# Editing a nanobody against ribosomal protein S6

The surface this binder covered on ribosomal protein S6 from Prymnesiophyceae had three parts: a strand face with exposed hydrophobic side chains, a charged stretch near the N-terminus, and the C-terminal tail. All structures here were computer models, and every binding outcome was predicted from them rather than measured.

Target sequence, possibly a single domain: MERDLELYEILYLVDPNFSEKELDAKINFYRDFLTQLGSQVMLQNRGKRNLSYSIKGFENATYIQMLYVGNQKLVKNLNLALGRDNTILRHLTTKIRNPPQNIY

Starting nanobody: QVQLQESGGGLVQAGDSLRLSCTTSGSIFILLRSGWFRQAPGEEREFGASISFGGSIKYADSVKGRFTISRDNAKNTVYLQMNSLKAEDTAVYYCAALVVVFDPTVRLQEYWGQGTQVTVSS

Backbone model:
């Protein structure tokens, strides 16, 4: 049980030429990467979008959004895995801060 | 939609123990923190205990040492072990959760259960 868990958002751009089956396999790989380490994950496929400039020769990409709970180690390891994956065009992680609530 | 379901309440004698359970279920969500509040007749609802997904725990002074909160992250279930119960612990106990949802954007929401009655007789 990790004491310093925080909420993170990661946006990653996938090769737009993947079939639906290939895309699902990619999405599940990174979801499982997180859940197998005890994380909670929410995911949305935002669909294909045109890029404002070419990335790795692509003019568009499939935009995947995940929210997950993790510590700094999990964030680092996920980012390393995405960075090594040639089918991931870009990724960006943002920490989501929680405002005070009645349940604190 | 997200739903919270309490169980485990009942009638007991002073000195007895009870264990309350609360399971969070529904659409896709992230459970950040769960807690227990209680409300005695004619009184305002008061905080009892809370626990985060990562295990950070807080207790009200009135229950510290007698109540233990825990959770099973795989089941999205939070437990309240209540030992050495006293008549003044008689109340409706409400489970509450702080949850992240997509609806239609990322939002933090508080959800509440309907409550479970705990009655401690002398």
């Amino acid at each position: 049980m990790e004491r310093d868990l925080e909420l993170y958002e990661i946006l990653y751009l996938v090769d737009p030429n993947f079939s639906e089956k290939e895309l699902d396999a990619k999405i599940n790989f990174y979801r499982d990467f997180l859940t197998q380490l005890g994380s909670q994950v929410m995911l949305q496929n935002r669909g294909k979008r045109n890029l404002s400039y070419s990335i790795k020769g692509f003019e568009n990409a499939t935009y995947i959004q995940m929210l997950y709970v993790g510590n700094q180690k999990l964030v680092k390891n996920l980012n390393l895995a995405l960075g090594r994956d040639n089918t991931i065009l870009r990724h960006l992680t943002t920490k989501i801060r929680n405002p005070p609530q009645n349940i604190y | 939609q997200v739903q919270l379901q309490e169980s485990g309440g009942g009638l007991v004698q002073a000195g007895d123990s009870l264990r309350l359970s609360c399971t969070t279920s529904g659409s896709i969500f992230i459970l950040l923190r769960s807690g227990w509040f209680r409300q005695a007749p004619g009184e305002e609802r008061e905080f009892g205990a809370s626990i985060s997904f990562g295990g950070s725990i807080k207790y009200a002074d009135s229950v510290k040492g007698r109540f233990t909160i825990s959770r099973d992250n795989a089941k999205n279930t939070v437990y309240l072990q209540m030992n050495s119960l006293k008549a003044e612990d008689t109340a409706v106990y409400y489970c509450a959760a702080l949850v992240v949802v997509f609806d239609p954007t990322v939002r933090l929401q508080e959800y509440w259960g309907q409550g479970t009655q705990v009655t401690v007789s002398s």

Numbering runs sequentially along each chain and follows no antibody scheme. Every edit is on the binder.

## Step 1: L31T

Under L31T, predicted affinity moved downward. In CDR1, L31 had hydrogen-bonded through its backbone to target Q40, whereas the threonine variant found no reliable pose. Threonine has the same backbone groups, so that contact does not explain the loss, though a β-branched side chain may have disturbed the loop. L31 stayed.

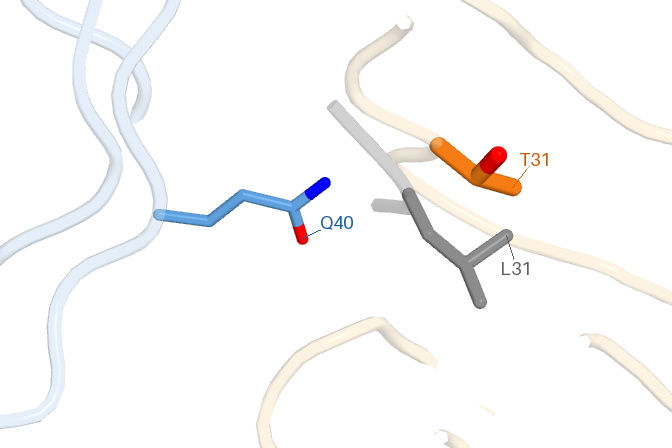
L31T beside target Q40, with the old side chain gray, the new one orange and target residues blue. Throughout, dashed lines are the polar contacts of just the one model drawn; only those that persist from model to model count as bonds in the text.

## Step 2: R33L

Grafting R33L onto the starting design loosened its modelled grip. R33, in CDR1, had rested against target I103 and Y104 and hydrogen-bonded to the Y104 backbone. With leucine, the complex could not be placed confidently. The target's chain ends here, so a long, positive side chain plausibly suited it better than a purely hydrophobic one. R33 was kept.

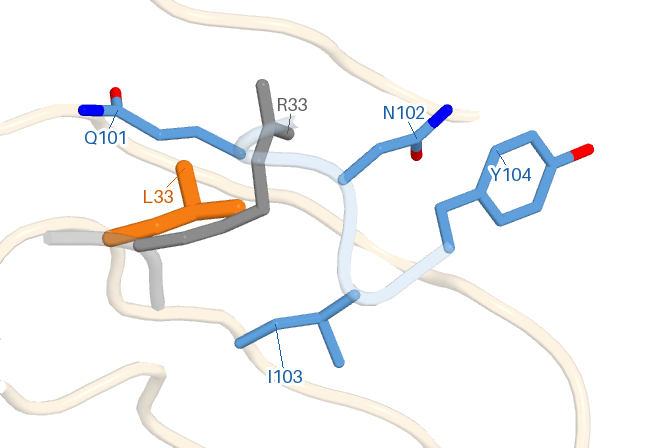
R33L with target Q101, N102, I103 and Y104.

## Step 3: I28L and S50N

With I28L and S50N, the binder was predicted to hold the target less firmly. I28 in CDR1 had leaned on target M42, and S50 in CDR2 had hydrogen-bonded to the backbone of target Y104. No dependable pose remained. Either the reshaped hydrophobe or the larger polar group could have been responsible, and neither was kept.

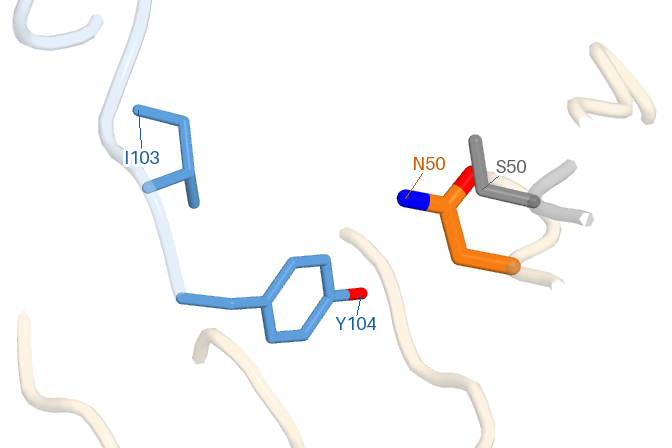
S50N with target I103 and Y104.

## Step 4: I28S and L108S

Computed affinity after I28S and L108S stood above that of the starting design. I28 had packed against target M42, which S28 only grazed. In CDR3, L108 had lain against target N98 and P99, while S108 just brushed P99 and P100.

Elsewhere, binder I30 reached target Y68 and framework F37 reached target Y104. The binder gave up its R33 and E110 hydrogen bonds to the tail's backbone, along with A96 packing against target I103. Smaller side chains may have let the loops settle differently, but neither edit can take the credit alone. Both entered the best design so far.

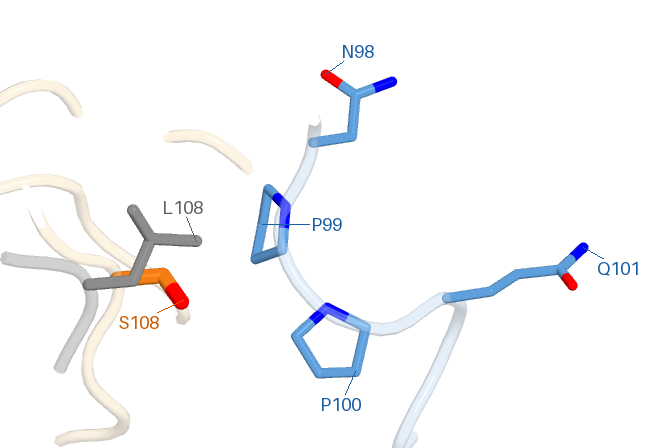
L108S with target N98, P99, P100 and Q101.

## Step 5: S28L

The takeaway for S28L was that predicted binding deteriorated sharply. Serine had hardly met target M42, yet leucine left the binder without a credible pose. This suggests that leucine fitted poorly here and may have contributed to the loss in step 3. S28 stayed.

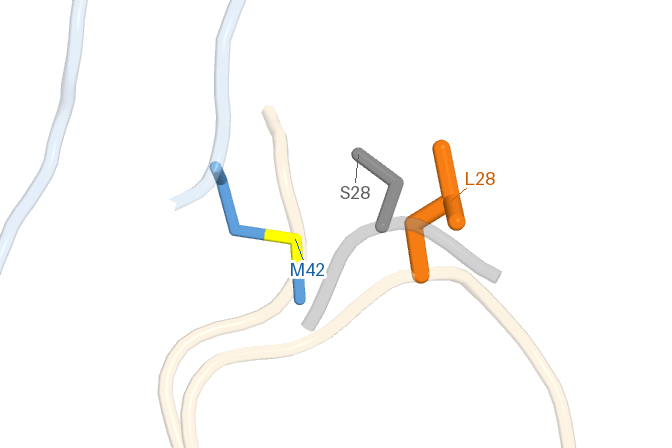
S28L beside target M42.

## Step 6: F102I

Under F102I, modelled affinity scarcely moved. F102 in CDR3 had covered target M42, Q44, Q65 and L67 on the strand face. Isoleucine kept all but Q65, so a smaller hydrophobe apparently sufficed in this version of the binder. With nothing gained, F102 remained.

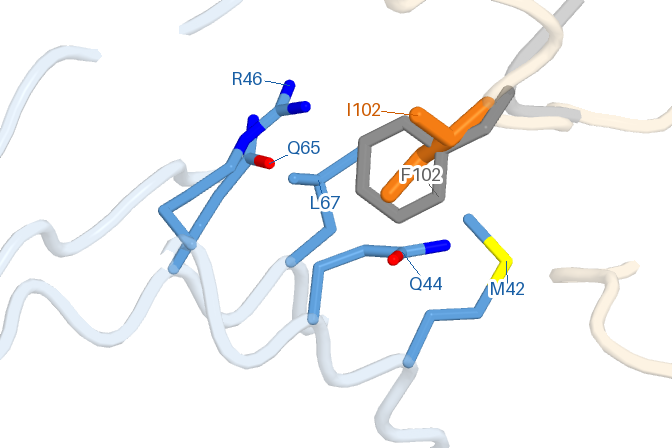
F102I with target M42, Q44, R46, Q65 and L67.

## Step 7: I30S and S108V

Grafting I30S and S108V onto the best design so far weakened its predicted hold. I30 in CDR1 had nestled among target Q40, M42, L67 and Y68, while S108 had only skimmed the tail's prolines. The variant had no trustworthy pose. Removing a well-packed hydrophobe is a plausible cause, although the valine's effect could not be separated. Both edits were dropped.

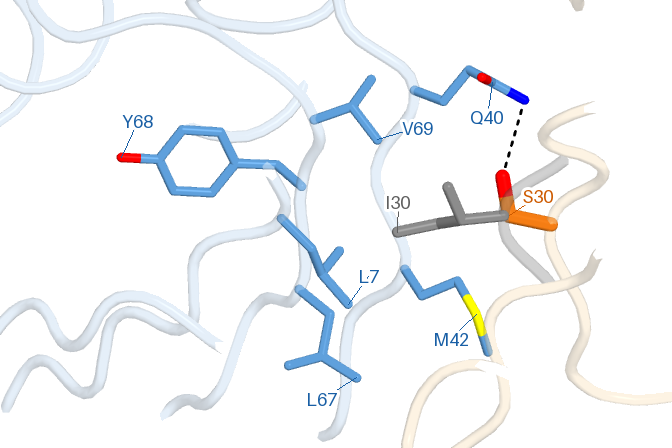
I30S with target L7, Q40, M42, L67, Y68 and V69.

## Step 8: I30T

With I30T, the binder held the target less firmly in the prediction. Threonine traded the isoleucine's strand contacts for a hydrogen bond to target Q40 and packing against V69, and the pose shifted.

Binder L32, R33 and F37 found new partners in target L5, E6 and N102 respectively, with R33 forming a salt bridge. However, binder L31 lost target Q40, F37 lost Y104, and F53 lost V69. New polar bonds seemingly could not replace a hydrophobic anchor on target M42 and L67, so I30 was retained.

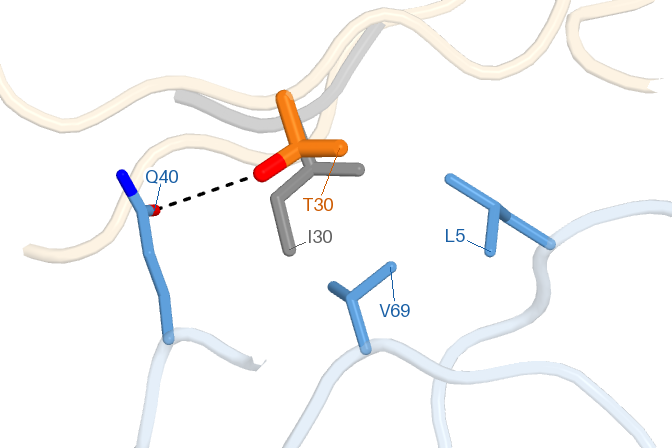
I30T with target L5, Q40 and V69, the old binder overlaid on the new pose.

## Step 9: G54R

Predicted affinity after G54R stood above that of the best design so far. This CDR2 glycine had made only glancing contact with target E2 and L5. Arginine packed against L5, hydrogen-bonded to its backbone and formed a salt bridge with target E6.

Binder I30 also reached target V41, V106 reached target I96, and R33 regained its bond to the target Y104 backbone. A long, positive side chain probably made use of an acidic patch that glycine had left unpaired. R54 was carried forward.

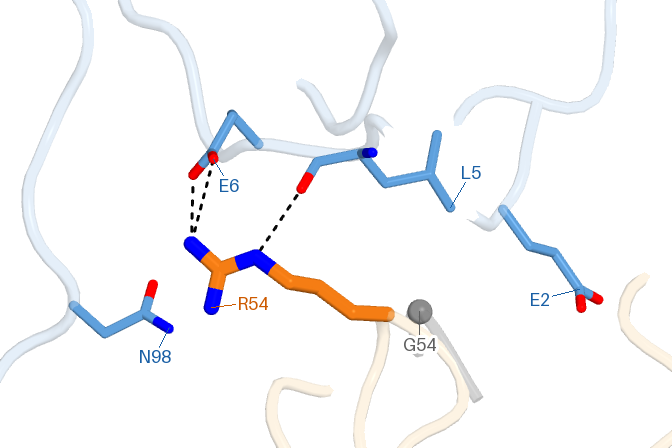
G54R with target E2, L5, E6 and N98, the old binder overlaid on the new pose.

## Step 10: V101T

For V101T, the takeaway was that computed binding improved greatly. V101 in CDR3 had made no lasting contact, and threonine merely brushed target M42 and L67.

Binder V100 now packed against target L7, and S108 hydrogen-bonded to the backbone of target P100. Meanwhile, binder F53 left target N98, and V106 left target L67 and I96. The threonine's own contacts do not explain so large a gain. Replacing a methyl with a hydroxyl at nearly constant size may have favored a better loop shape. T101 joined the best design so far.

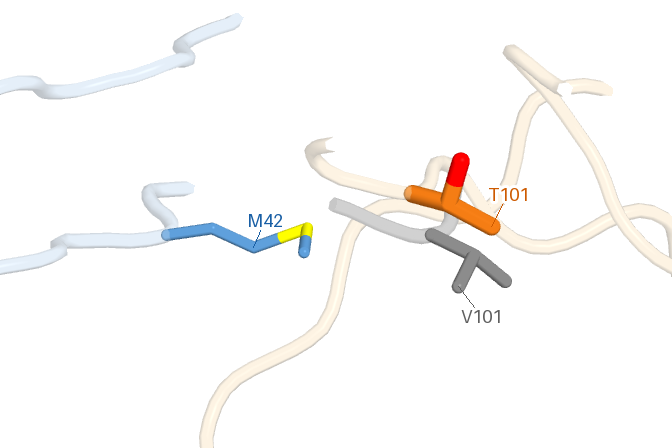
V101T beside target M42.

## Step 11: R33K

Under R33K, predicted affinity stayed about level. Lysine still lay against target I103 but lost the arginine's packing and hydrogen bond with Y104. Together with step 2, this suggests that a long, positive side chain mattered more than that particular bond. R33 stayed in place.

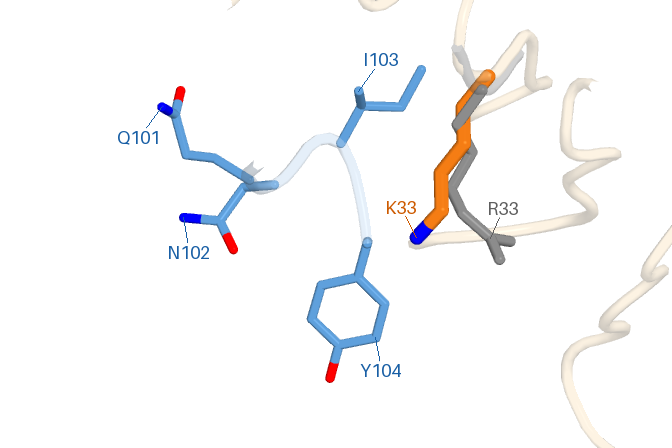
R33K with target Q101, N102, I103 and Y104.

## Step 12: F102I

Grafting F102I onto the best design so far, which now carried R54 and T101, loosened its modelled grip considerably. The phenylalanine had spanned target M42, L43, Q44, Q65 and L67, and isoleucine missed L43 and Q65. Binder F53 also lost target L5, V100 lost target L7, and S108 lost its bond to target P100.

The same edit had been neutral in step 6. The broad ring seems since to have become a support for the wider interface, a reminder that tolerance can depend on the surrounding sequence. F102 was kept.

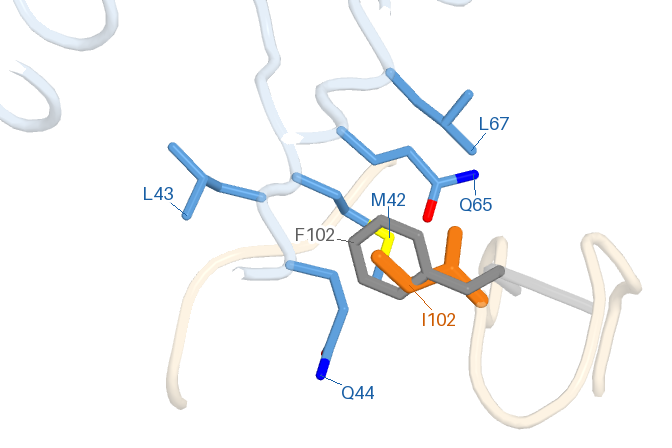
F102I with target M42, L43, Q44, Q65 and L67.

## Step 13: F53W and R54H

With F53W and R54H in CDR2, the binder was predicted to hold the target far less firmly. Tryptophan met the same target residues as phenylalanine: L5, E6 and V69. Histidine preserved the packing and backbone bond with target L5 but lost the R3 contact and the E6 salt bridge. Being shorter and mostly uncharged, histidine is the likelier cause, though the bulkier tryptophan cannot be excluded. Neither edit was adopted.

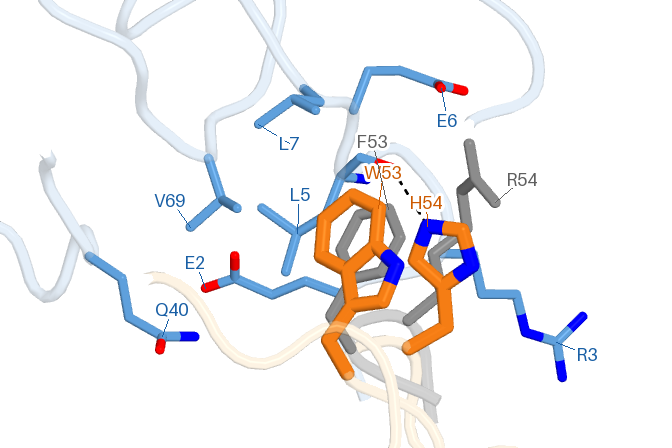
F53W and R54H with target E2, R3, L5, E6, L7, Q40 and V69.

## Step 14: R54K

Expected affinity after R54K stood roughly level with that of the best design so far. Lysine kept the salt bridge to target E6 and the packing against L5, while losing the R3 contact and the L5 backbone bond. Across glycine, histidine, lysine and arginine, the pattern points to pairing with E6 as the useful feature. R54 remained.

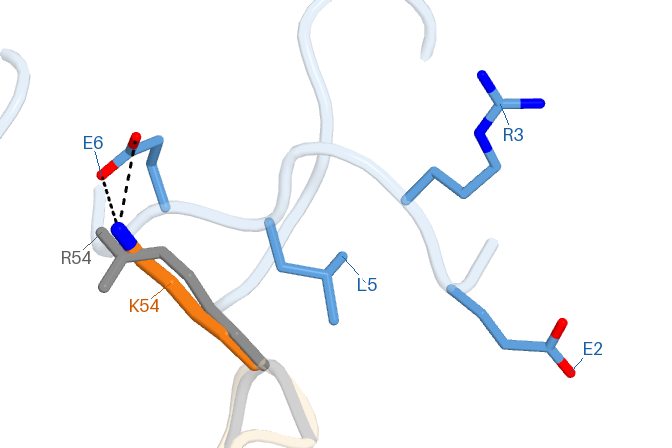
R54K with target E2, R3, L5 and E6.

## Step 15: T101Y

The takeaway for T101Y was that predicted binding deteriorated steeply. Like threonine, tyrosine only skimmed target M42 and L67. Binder S28 gained a hydrogen bond to the backbone of target L43, but F53 lost target L5 and S108 lost its bond to target P100. The ring added bulk without useful packing and may have displaced CDR3. T101 stayed.

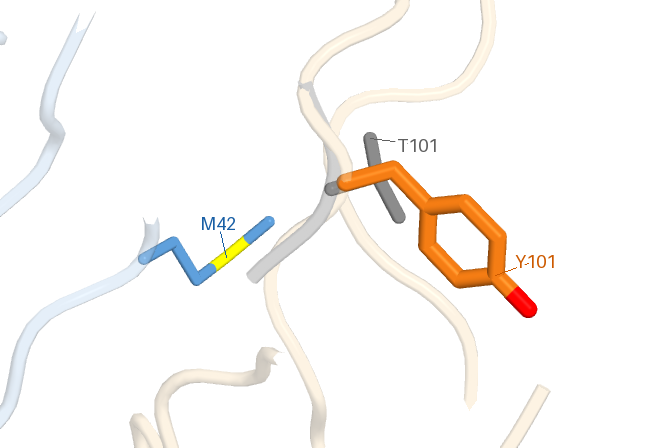
T101Y beside target M42.

## Step 16: A96V

Under A96V, computed affinity was essentially unchanged. At the base of CDR3, valine packed against target I103, which alanine had only grazed. However, binder R33 left target Y104 to bond with the Q101 backbone, and binder S50 lost its bond to Y104. The gains and losses may have cancelled, and A96 was kept.

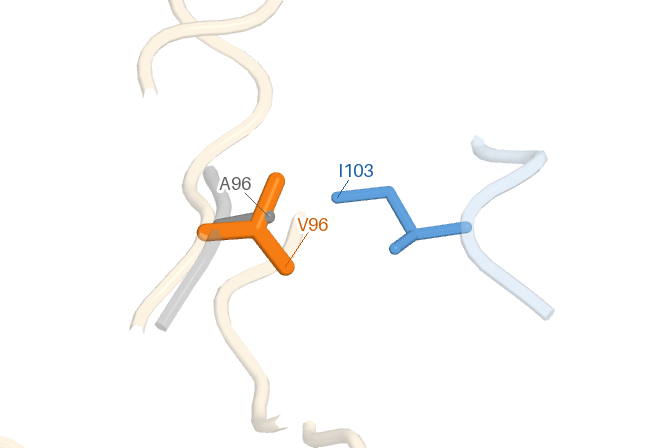
A96V beside target I103.

## The final design

The best design overall came from step 10 and carried I28S, G54R, V101T and L108S. It was predicted to bind far better than the start, with a confidently modelled interface.

Final sequence: QVQLQESGGGLVQAGDSLRLSCTTSGSSFILLRSGWFRQAPGEEREFGASISFRGSIKYADSVKGRFTISRDNAKNTVYLQMNSLKAEDTAVYYCAALVVTFDPTVRSQEYWGQGTQVTVSS

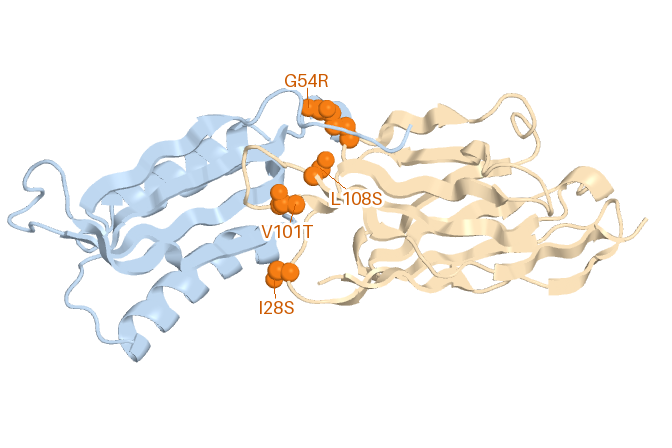
The whole final complex, with the target pale blue, the binder pale orange and the side chains that differ from the start as orange spheres.

## What this target wants

On the strand face around target M42 and L67, the predictions favor hydrophobic cover: isoleucine at binder position 30 and phenylalanine at 102, with V100 alongside. Near the N-terminus, they favor arginine or lysine at binder position 54 to pair with target E6, while F53 rests against target L5 and V69.

At the tail, target I103 and Y104 were held by binder R33, F37 and S50, among others. The models favor arginine or lysine at binder position 33, and extra bulk at 96 brought no net benefit.

Small polar side chains were favored at lightly contacting binder positions: threonine at 101, and serines at 28 and 108, which were introduced as a pair. The predictions argue against leucine at binder 28 or 33, threonine at 30 or 31, tyrosine at 101, W53 combined with H54, and isoleucine at 102 once R54 and T101 are present.